Designing a Minibinder for Treponema Cas2

A phenylalanine on a target loop, met by side chains from a helix and all three strands of the starting binder, is the landmark of this site. The target is the CRISPR-associated protein Cas2 from Treponema sp., and the binder has 65 residues.

Target: MFVSIVLEPGSIDSARNIFNLLGHTGFKQIQKSCWENSSLSDADLTSLKKEMDRYTDYYDNIRIYQFPLEGKFVITELKEKKWRRLVLNSAQPKTGTSAGARRPVASKPAARPAAAPRQRPQR

Starting binder: MKIAKVTAYLKFKDGKRVTIGDVVLNLDNPEEREIYDSLQDLRKRLAKRYPYDRTLHIEIEEFEQ

Predicted complex (target, then binder):
Amino acid sequence: MFVSIVLEPGSIDSARNIFNLLGHTGFKQIQKSCWENSSLSDADLTSLKKEMDRYTDYYDNIRIYQFPLEGKFVITELKEKKWRRLVLNSAQPKTGTSAGARRPVASKPAARPAAAPRQRPQR
Amino acid sequence: MKIAKVTAYLKFKDGKRVTIGDVVLNLDNPEEREIYDSLQDLRKRLAKRYPYDRTLHIEIEEFEQ
Repeated sequence: MFVSIVLEPGSIDSARNIFNLLGHTGFKQIQKSCWENSSLSDADLTSLKKEMDRYTDYYDNIRIYQFPLEGKFVITELKEKKWRRLVLNSAQPKTGTSAGARRPVASKPAARPAAAPRQRPQR
Repeated sequence: MKIAKVTAYLKFKDGKRVTIGDVVLNLDNPEEREIYDSLQDLRKRLAKRYPYDRTLHIEIEEFEQ
């Protein structure tokens, strides 16, 4: 899957540790605050999040964008040492009248509400 | 009702594009508004990258209904 990470480290030490972790995991830094990886597996992403939790403190902010491909768009955020996950299904062709309400797919509980009305969960 | 269509694609050096995400957001829904804000933040940061790499691009188109 394609993964983008926006990283705002709270300290020089956090920055160094997370930059090394991302580089070792195969991420490319494409600007000061953004990293991307075009071929990250789900298992590697899970391991990455555990290591990030180990190397971060209260003042580090991380946002992870998972582009897509099982019909779900996922944003995962680490802020104040709390993880939140926002899940949205990919756009589907709809015969679509305005009365055809879509609901966001409820995701497992994270920092965001599950079972929200339409389509736009945030993690 | 306000909606946003968000298209994420990879752009290659030869000019080809591959769509990797396509979502529709109801901007009147607070959770979907938060996703929208997060995608706008990423799009803004991506504008500062070097343009010749195979990189992520985000296009956002807004509609009122």

That phenylalanine is the target's Phe67. With Phe2, Tyr65, Phe73, Leu86 and Leu88, it forms a largely nonpolar surface, while the target's Glu8, Lys28, Arg63 and Arg84 offer salt bridges. All structures and binding effects here are computed, and none is measured. Substitutions are always in the binder, and each mutant is built from and compared with the best design so far.

1. Leu10→Gly + Ile58→Leu is predicted to be deleterious. Leu10, on the first strand, rests against the target's Phe2, and glycine gives up that contact. On the third strand, Leu58 reaches the target's Phe67 better than isoleucine does, and the binder moves. Losing a hydrophobic side chain and loosening a strand may outweigh the gain.

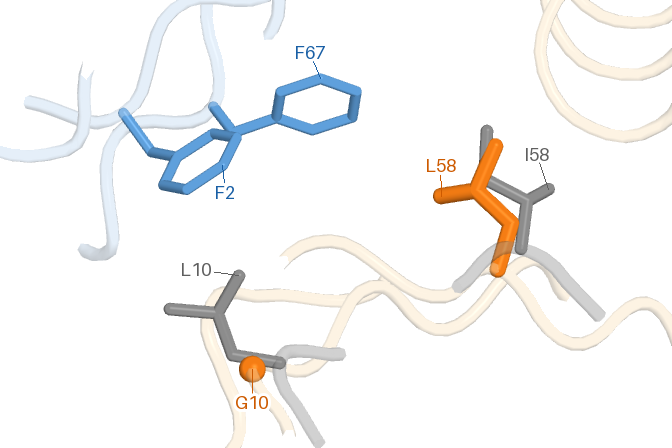
Ile58→Leu and Leu10→Gly with the target's Phe2 and Phe67; in close-ups, old side chains are gray, new ones orange and target residues blue. Dashes in these pictures mark polar contacts in a single prediction; the discussion ignores those that don't recur across predictions.

2. Ile20→Leu + Arg33→Asn is a much poorer predicted binder. Ile20, on the second strand, covers the target's Phe2 and Phe67, while Arg33, in the helix, has no lasting partner on the target. The mutant cannot be placed reliably, so its contacts offer no explanation.

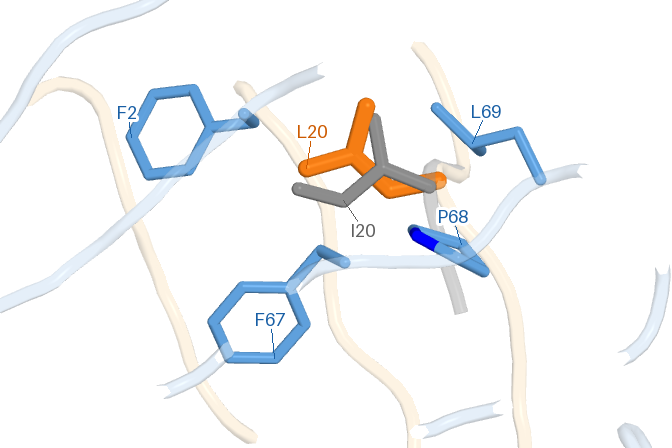
Ile20→Leu, overlaid on the earlier pose, with the target's Phe2, Phe67, Pro68 and Leu69.

3. With Leu10→Met + Tyr36→Pro, the modelled interface deteriorates sharply. No dependable complex emerges. Methionine keeps the nonpolar character that suits the target's Phe2. Proline is the likelier culprit: although Tyr36 makes no regular contact with the target, it lies within the helix, where proline removes a backbone hydrogen-bond donor.

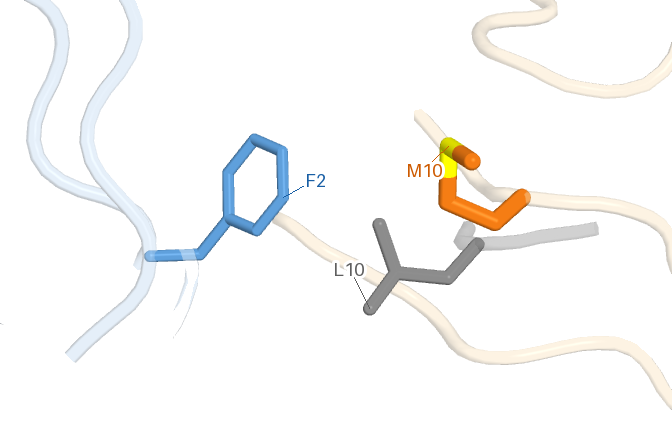
Leu10→Met, overlaid on the earlier pose, beside the target's Phe2.

4. Val23→Thr + Arg49→Ala is predicted to be beneficial. On the second strand, Val23 lies against the target's Leu88; threonine, similar in shape but polar, hydrogen-bonds to the target's Ser90. In the loop after the helix, Arg49 only grazes the target's Ile30 and Gln31, whereas alanine settles against Gln31. The binder repositions, and its Thr55 gains contact with the target's Phe2 and a backbone hydrogen bond to the target's Glu36. Either substitution could be responsible, and both are carried forward.

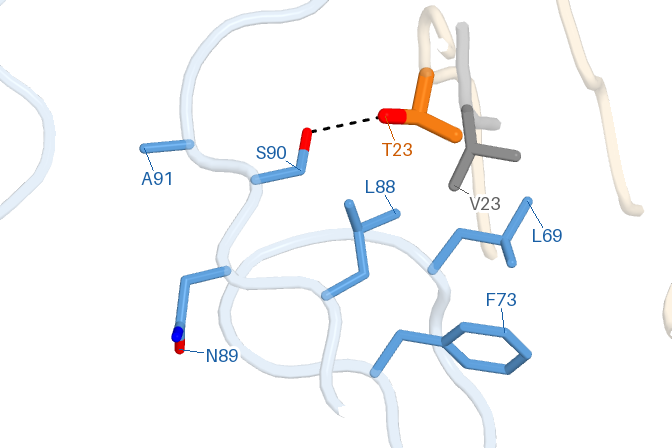
Val23→Thr among the target's Leu69, Phe73, Leu88, Asn89, Ser90 and Ala91.

5. Val24→Asp + Ser38→Pro is predicted to be very harmful. Neither valine nor aspartate at strand position 24 engages the target consistently. Ser38, in the helix, sits against the target's Arg63 and Tyr65 and hydrogen-bonds to Tyr65 through its backbone. Proline loses all of this, and the displaced binder also gives up contacts with the target's Phe67, Leu86 and Leu88. A distorted helix would account for such widespread losses.

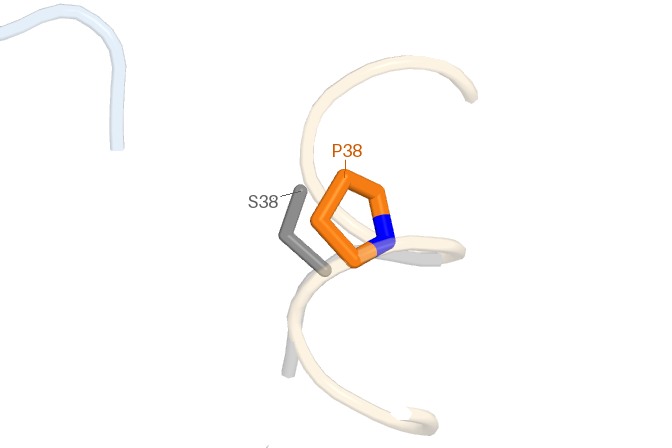
Ser38→Pro, with the old binder overlaid on the new pose and no target residue near enough to draw.

6. Ala8→Ser + Asp22→Pro is predicted to be neutral. Serine, nearly as small as alanine, keeps the first strand's contact with the target's Phe67. Asp22, on the second strand, merely brushes the target's Leu69 and Glu70, so proline has little to lose there. The binder's Val18 picks up Leu69, while its Leu42 leaves the target's Ser4. The pair is not kept.

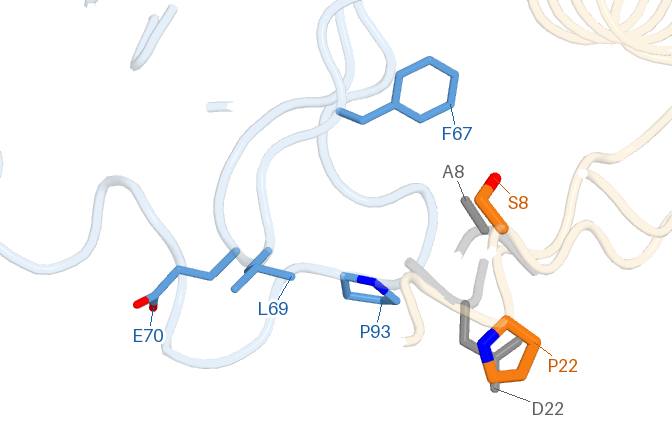
Ala8→Ser and Asp22→Pro with the target's Phe67, Leu69, Glu70 and Pro93.

7. Ser38→Asp + Ala49→Arg gives a far poorer predicted binder. Asp38 forms a salt bridge with the target's Arg63 and still touches Tyr65, but the backbone hydrogen bond is gone. The restored Arg49 loses alanine's contact with the target's Gln31. As the binder moves, its Arg45 also loses a backbone hydrogen bond to Gln31. A new salt bridge need not pay for disturbances elsewhere.

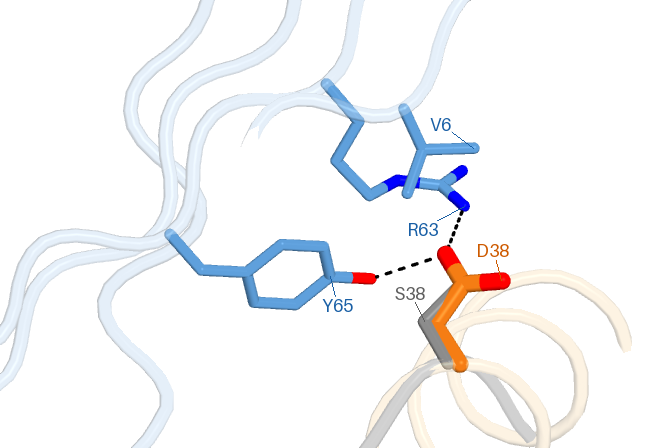
Ser38→Asp near the target's Val6, Arg63 and Tyr65, with the old binder overlaid on the new pose.

8. The modelled interface deteriorates with Ile20→Leu + Leu25→Pro. Leu20 keeps the target's Phe67 and Pro68 and adds Phe2, but loses a backbone-to-backbone hydrogen bond with Leu69. Pro25, on the same strand, still meets the target's Leu88. This strand gains contacts with the target's Ser90 and Ala91, while the binder's Arg45 and Ala49 lose the target's Cys34 and Gln31, respectively. Proline may reshape the strand at the expense of the opposite edge of the interface.

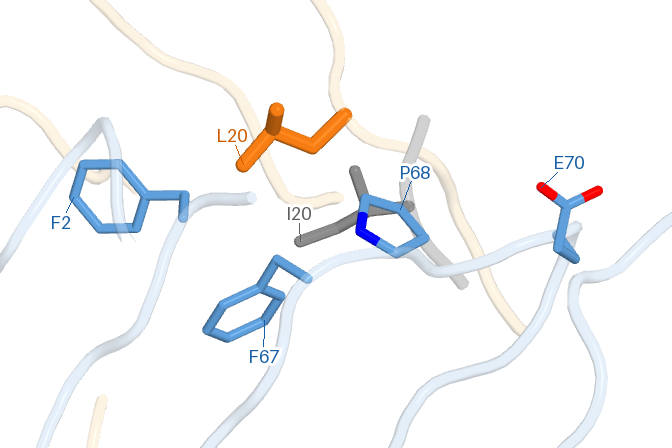
Ile20→Leu with the target's Phe2, Phe67, Pro68 and Glu70.

9. Leu42→Lys + Leu56→Asn is predicted to be strongly deleterious. Leu42 projects from the helix onto the target's Ser4, Tyr65 and Phe67, and Leu56, on the third strand, covers the target's Phe2 and Phe67. The mutant has no credible placement. Charged or polar groups are presumably costly to bury against these rings.

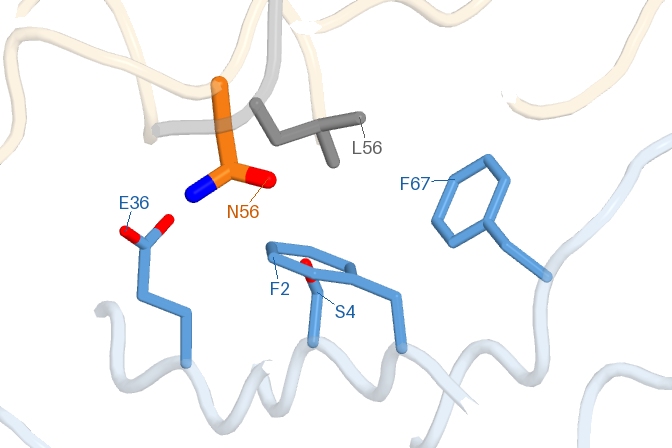
Leu56→Asn, overlaid on the earlier pose, with the target's Phe2, Ser4, Glu36 and Phe67.

10. Asp41→Glu + Leu56→Ala is also a much poorer predicted binder. Again the complex is too uncertain to read. Glutamate retains the charge with which Asp41, in the helix, pairs with the target's Arg63, though its reach is longer. Alanine is the more drastic change and probably leaves the target's Phe2 and Phe67 poorly covered.

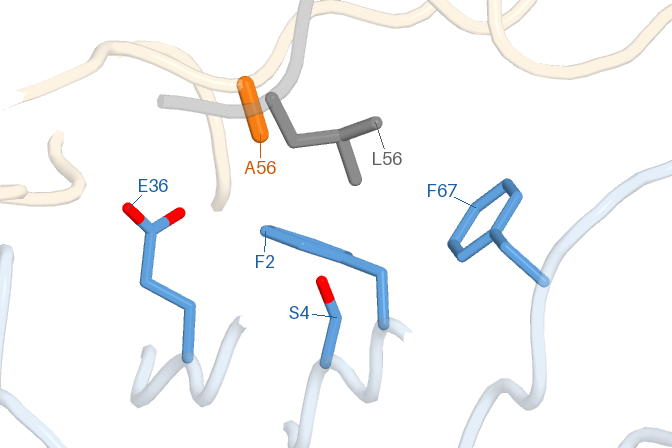
Leu56→Ala, overlaid on the earlier pose, with the target's Phe2, Ser4, Glu36 and Phe67.

11. Gly21→Leu + Ser38→Pro is predicted to be severely harmful. Gly21, on the second strand, only skims the target's Leu69 and Glu70, and without a trustworthy complex we cannot see what leucine does there. Proline at 38, shared with mutant 5, again suggests damage to the helix where it meets the target's Tyr65.

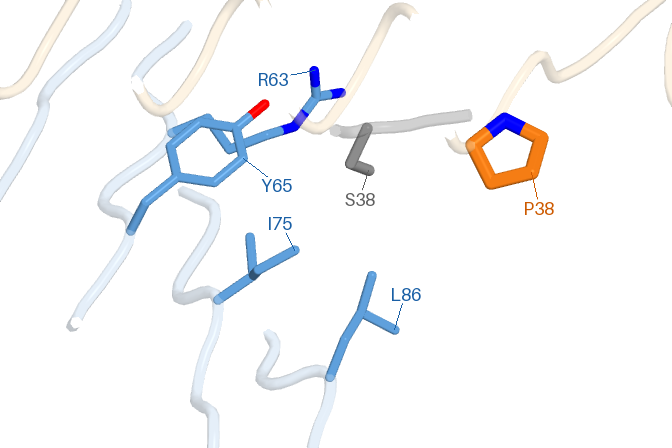
Ser38→Pro, overlaid on the earlier pose, with the target's Arg63, Tyr65, Ile75 and Leu86.

12. With Ala8→Tyr + Leu56→Lys, the modelled interface deteriorates greatly. Both original residues touch the target's Phe67, and the mutant finds no convincing binding mode. Tyrosine may crowd a space that accepts alanine or serine, and lysine brings charge to a nonpolar patch. Asparagine, alanine and lysine at 56 all point to a need for hydrophobic bulk, although none is tested alone.

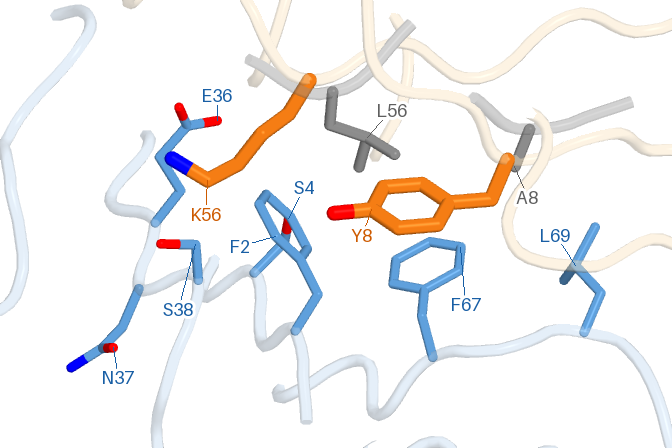
Leu56→Lys and Ala8→Tyr, overlaid on the earlier pose, with target residues including Phe2, Glu36, Phe67 and Leu69.

13. Glu32→Asn + Ser38→Ala is predicted to be harmless, but no gain, and is not kept. The shorter Asn32, in the helix, largely withdraws from the target's Leu88. Ala38 preserves serine's contacts with the target's Arg63 and Tyr65, including the backbone hydrogen bond. The serine hydroxyl thus appears dispensable, and small size may be what matters.

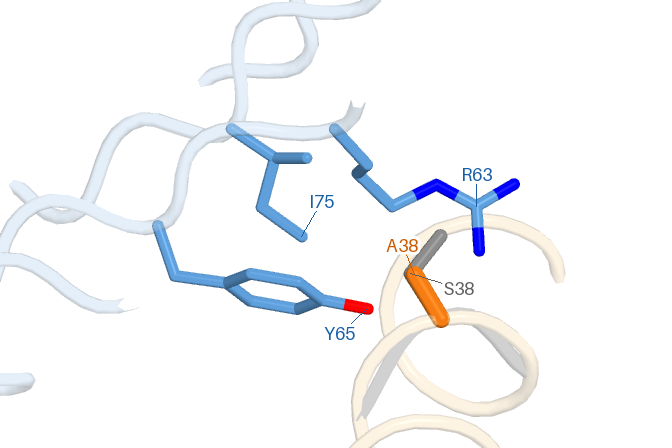
Ser38→Ala with the target's Arg63, Tyr65 and Ile75, the old binder overlaid on the new pose.

14. Lys5→Val + Leu42→Ala is predicted to be highly deleterious. The binder adopts a different orientation. Ala42 loses the target's Ser4 and Phe67 and instead sits by Tyr65 and Ile75. Position 5, on the first strand and previously unengaged, now meets the target's Arg120. Together with mutant 9, this suggests that Leu42 helps hold the helix in register.

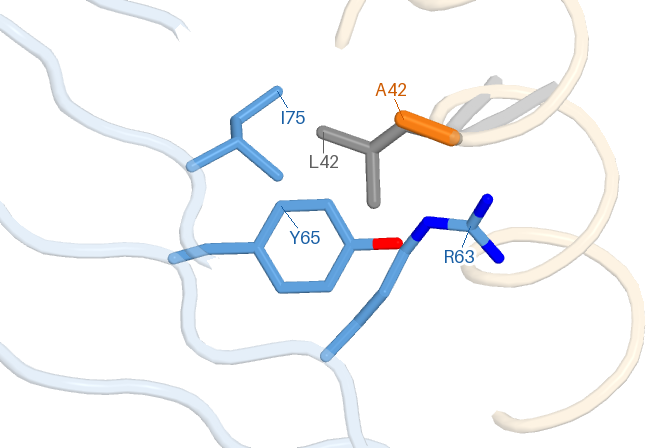
Leu42→Ala with the target's Arg63, Tyr65 and Ile75, the old binder overlaid on the new pose.

15. Ile20→Leu + Gly21→Leu is a better predicted binder. With some movement of the binder, Leu20 lies across the target's Phe2 and Phe67, giving up Pro68 and the backbone bond to Leu69. Leu21 reaches the target's Phe73, plausibly burying aromatic surface that glycine cannot. Both substitutions are carried forward. Each has appeared in poorer mutants with other partners, so a pair's outcome is no verdict on its members.

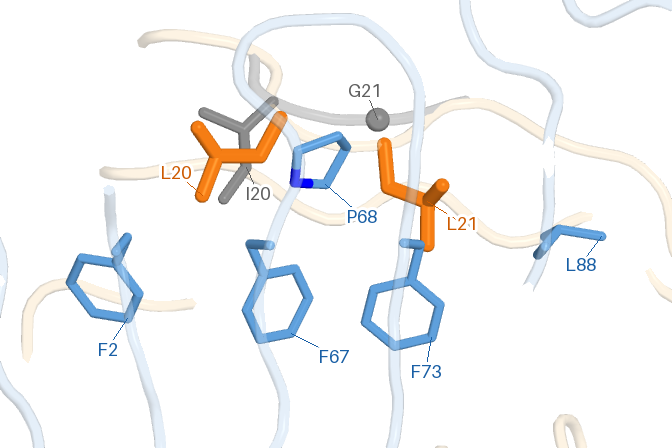
Ile20→Leu and Gly21→Leu with the target's Phe2, Phe67, Pro68, Phe73 and Leu88, the old binder overlaid on the new pose.

16. The modelled interface deteriorates markedly with Ser38→Asp + Lys44→Glu. Asp38 again pairs with the target's Arg63, this time keeping the backbone bond to Tyr65 and touching Ile75. Helix position 44 has no persistent target contact with either charge. As in mutant 7, the binder moves and its Leu42 leaves the target's Ser4. Aspartate may pull the helix out of its preferred seat, though both mutants carry a second change.

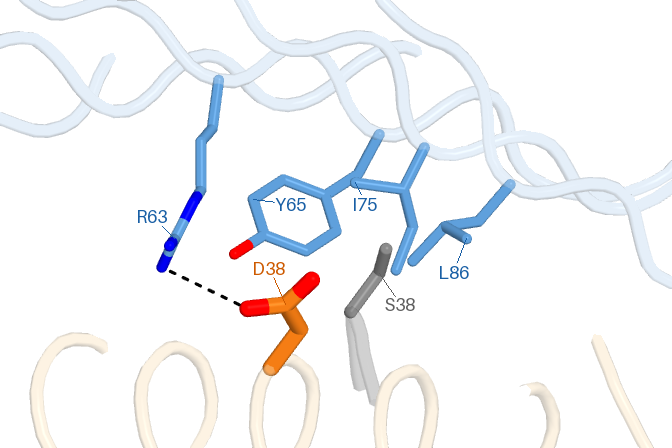
Ser38→Asp with the target's Arg63, Tyr65, Ile75 and Leu86.

17. Asp22→Asn + Thr23→Ala leaves predicted binding about the same and is not kept. On the second strand, Asn22 makes only a glancing contact with the target's Ala91, and Ala23 loses most of the contact that threonine now has with Leu88. The binder shifts and sheds contacts with the target's Ile30, Gln31 and Glu36; why this costs so little is unclear. Threonine at 23 seems not to be essential.

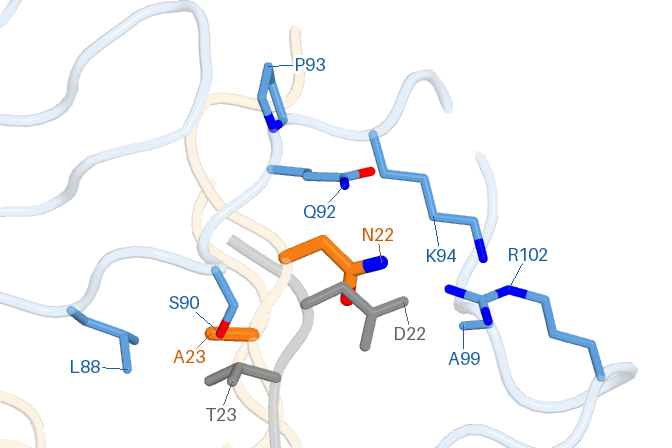
Asp22→Asn and Thr23→Ala with target residues including Leu88, Ser90, Gln92 and Pro93.

18. Leu46→Trp + Asp53→Glu is predicted to be helpful. Leu46, in the helix, scarcely reaches the target's Ile30, Cys34 and Glu36. Tryptophan lies against these and Phe2, and hydrogen-bonds to the target's Ser4, so its large ring appears to fill spare room. In the following loop, Glu53 replaces aspartate's backbone hydrogen bond to the target's Lys28 with a salt bridge and touches Ile30. The binder resettles, losing a few contacts, while its Tyr50 gains the target's Ile30 and Gln31, including a backbone-to-backbone hydrogen bond with Ile30. Both substitutions are kept, and their contributions cannot be separated.

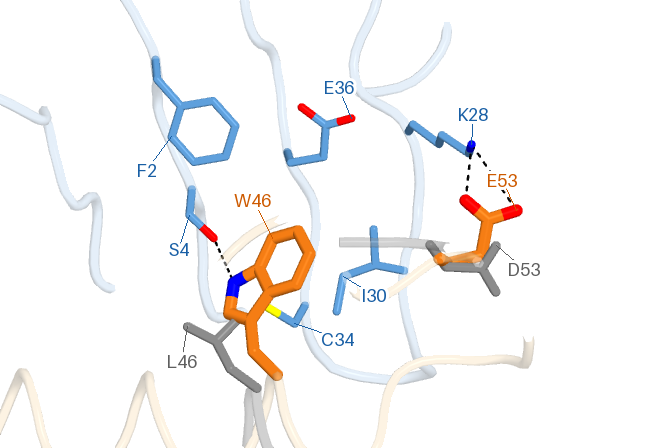
Leu46→Trp and Asp53→Glu with the target's Phe2, Ser4, Lys28, Ile30, Cys34 and Glu36.

Mutant 18 is the best design overall, a far better predicted binder than the start, with a confidently modelled interface. It carries Ile20→Leu + Gly21→Leu + Val23→Thr + Leu46→Trp + Arg49→Ala + Asp53→Glu.

Final binder: MKIAKVTAYLKFKDGKRVTLLDTVLNLDNPEEREIYDSLQDLRKRWAKAYPYERTLHIEIEEFEQ

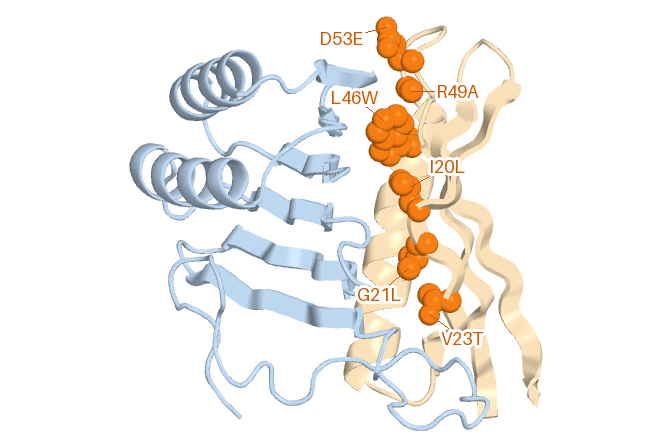
The final complex, with the target pale blue, the binder pale orange and side chains that differ from the start as orange spheres.

The predictions favor, above all, hydrophobic cover for the target's aromatic residues. The binder's Leu10, Leu20, Leu42 and Leu56 supply it over the target's Phe2 and Phe67, and its Leu21, Ile35 and Leu39 over Phe73. They also favor a large aromatic at binder position 46, beside the target's Ser4 and Ile30, and small residues at 8, 38 and perhaps 49. Positions 22 and 23 look more tolerant.

Around this core, the favored design pairs its Glu34, Asp41, Arg45 and Glu53 with the target's Arg84, Arg63, Glu8 and Lys28, respectively, although these salt bridges are not tested individually. With the caution that every mutant changes two residues, the predictions argue against proline within the helix, aspartate at 38, bulk at 8, and shrinking or adding polarity to the leucines at 42 and 56.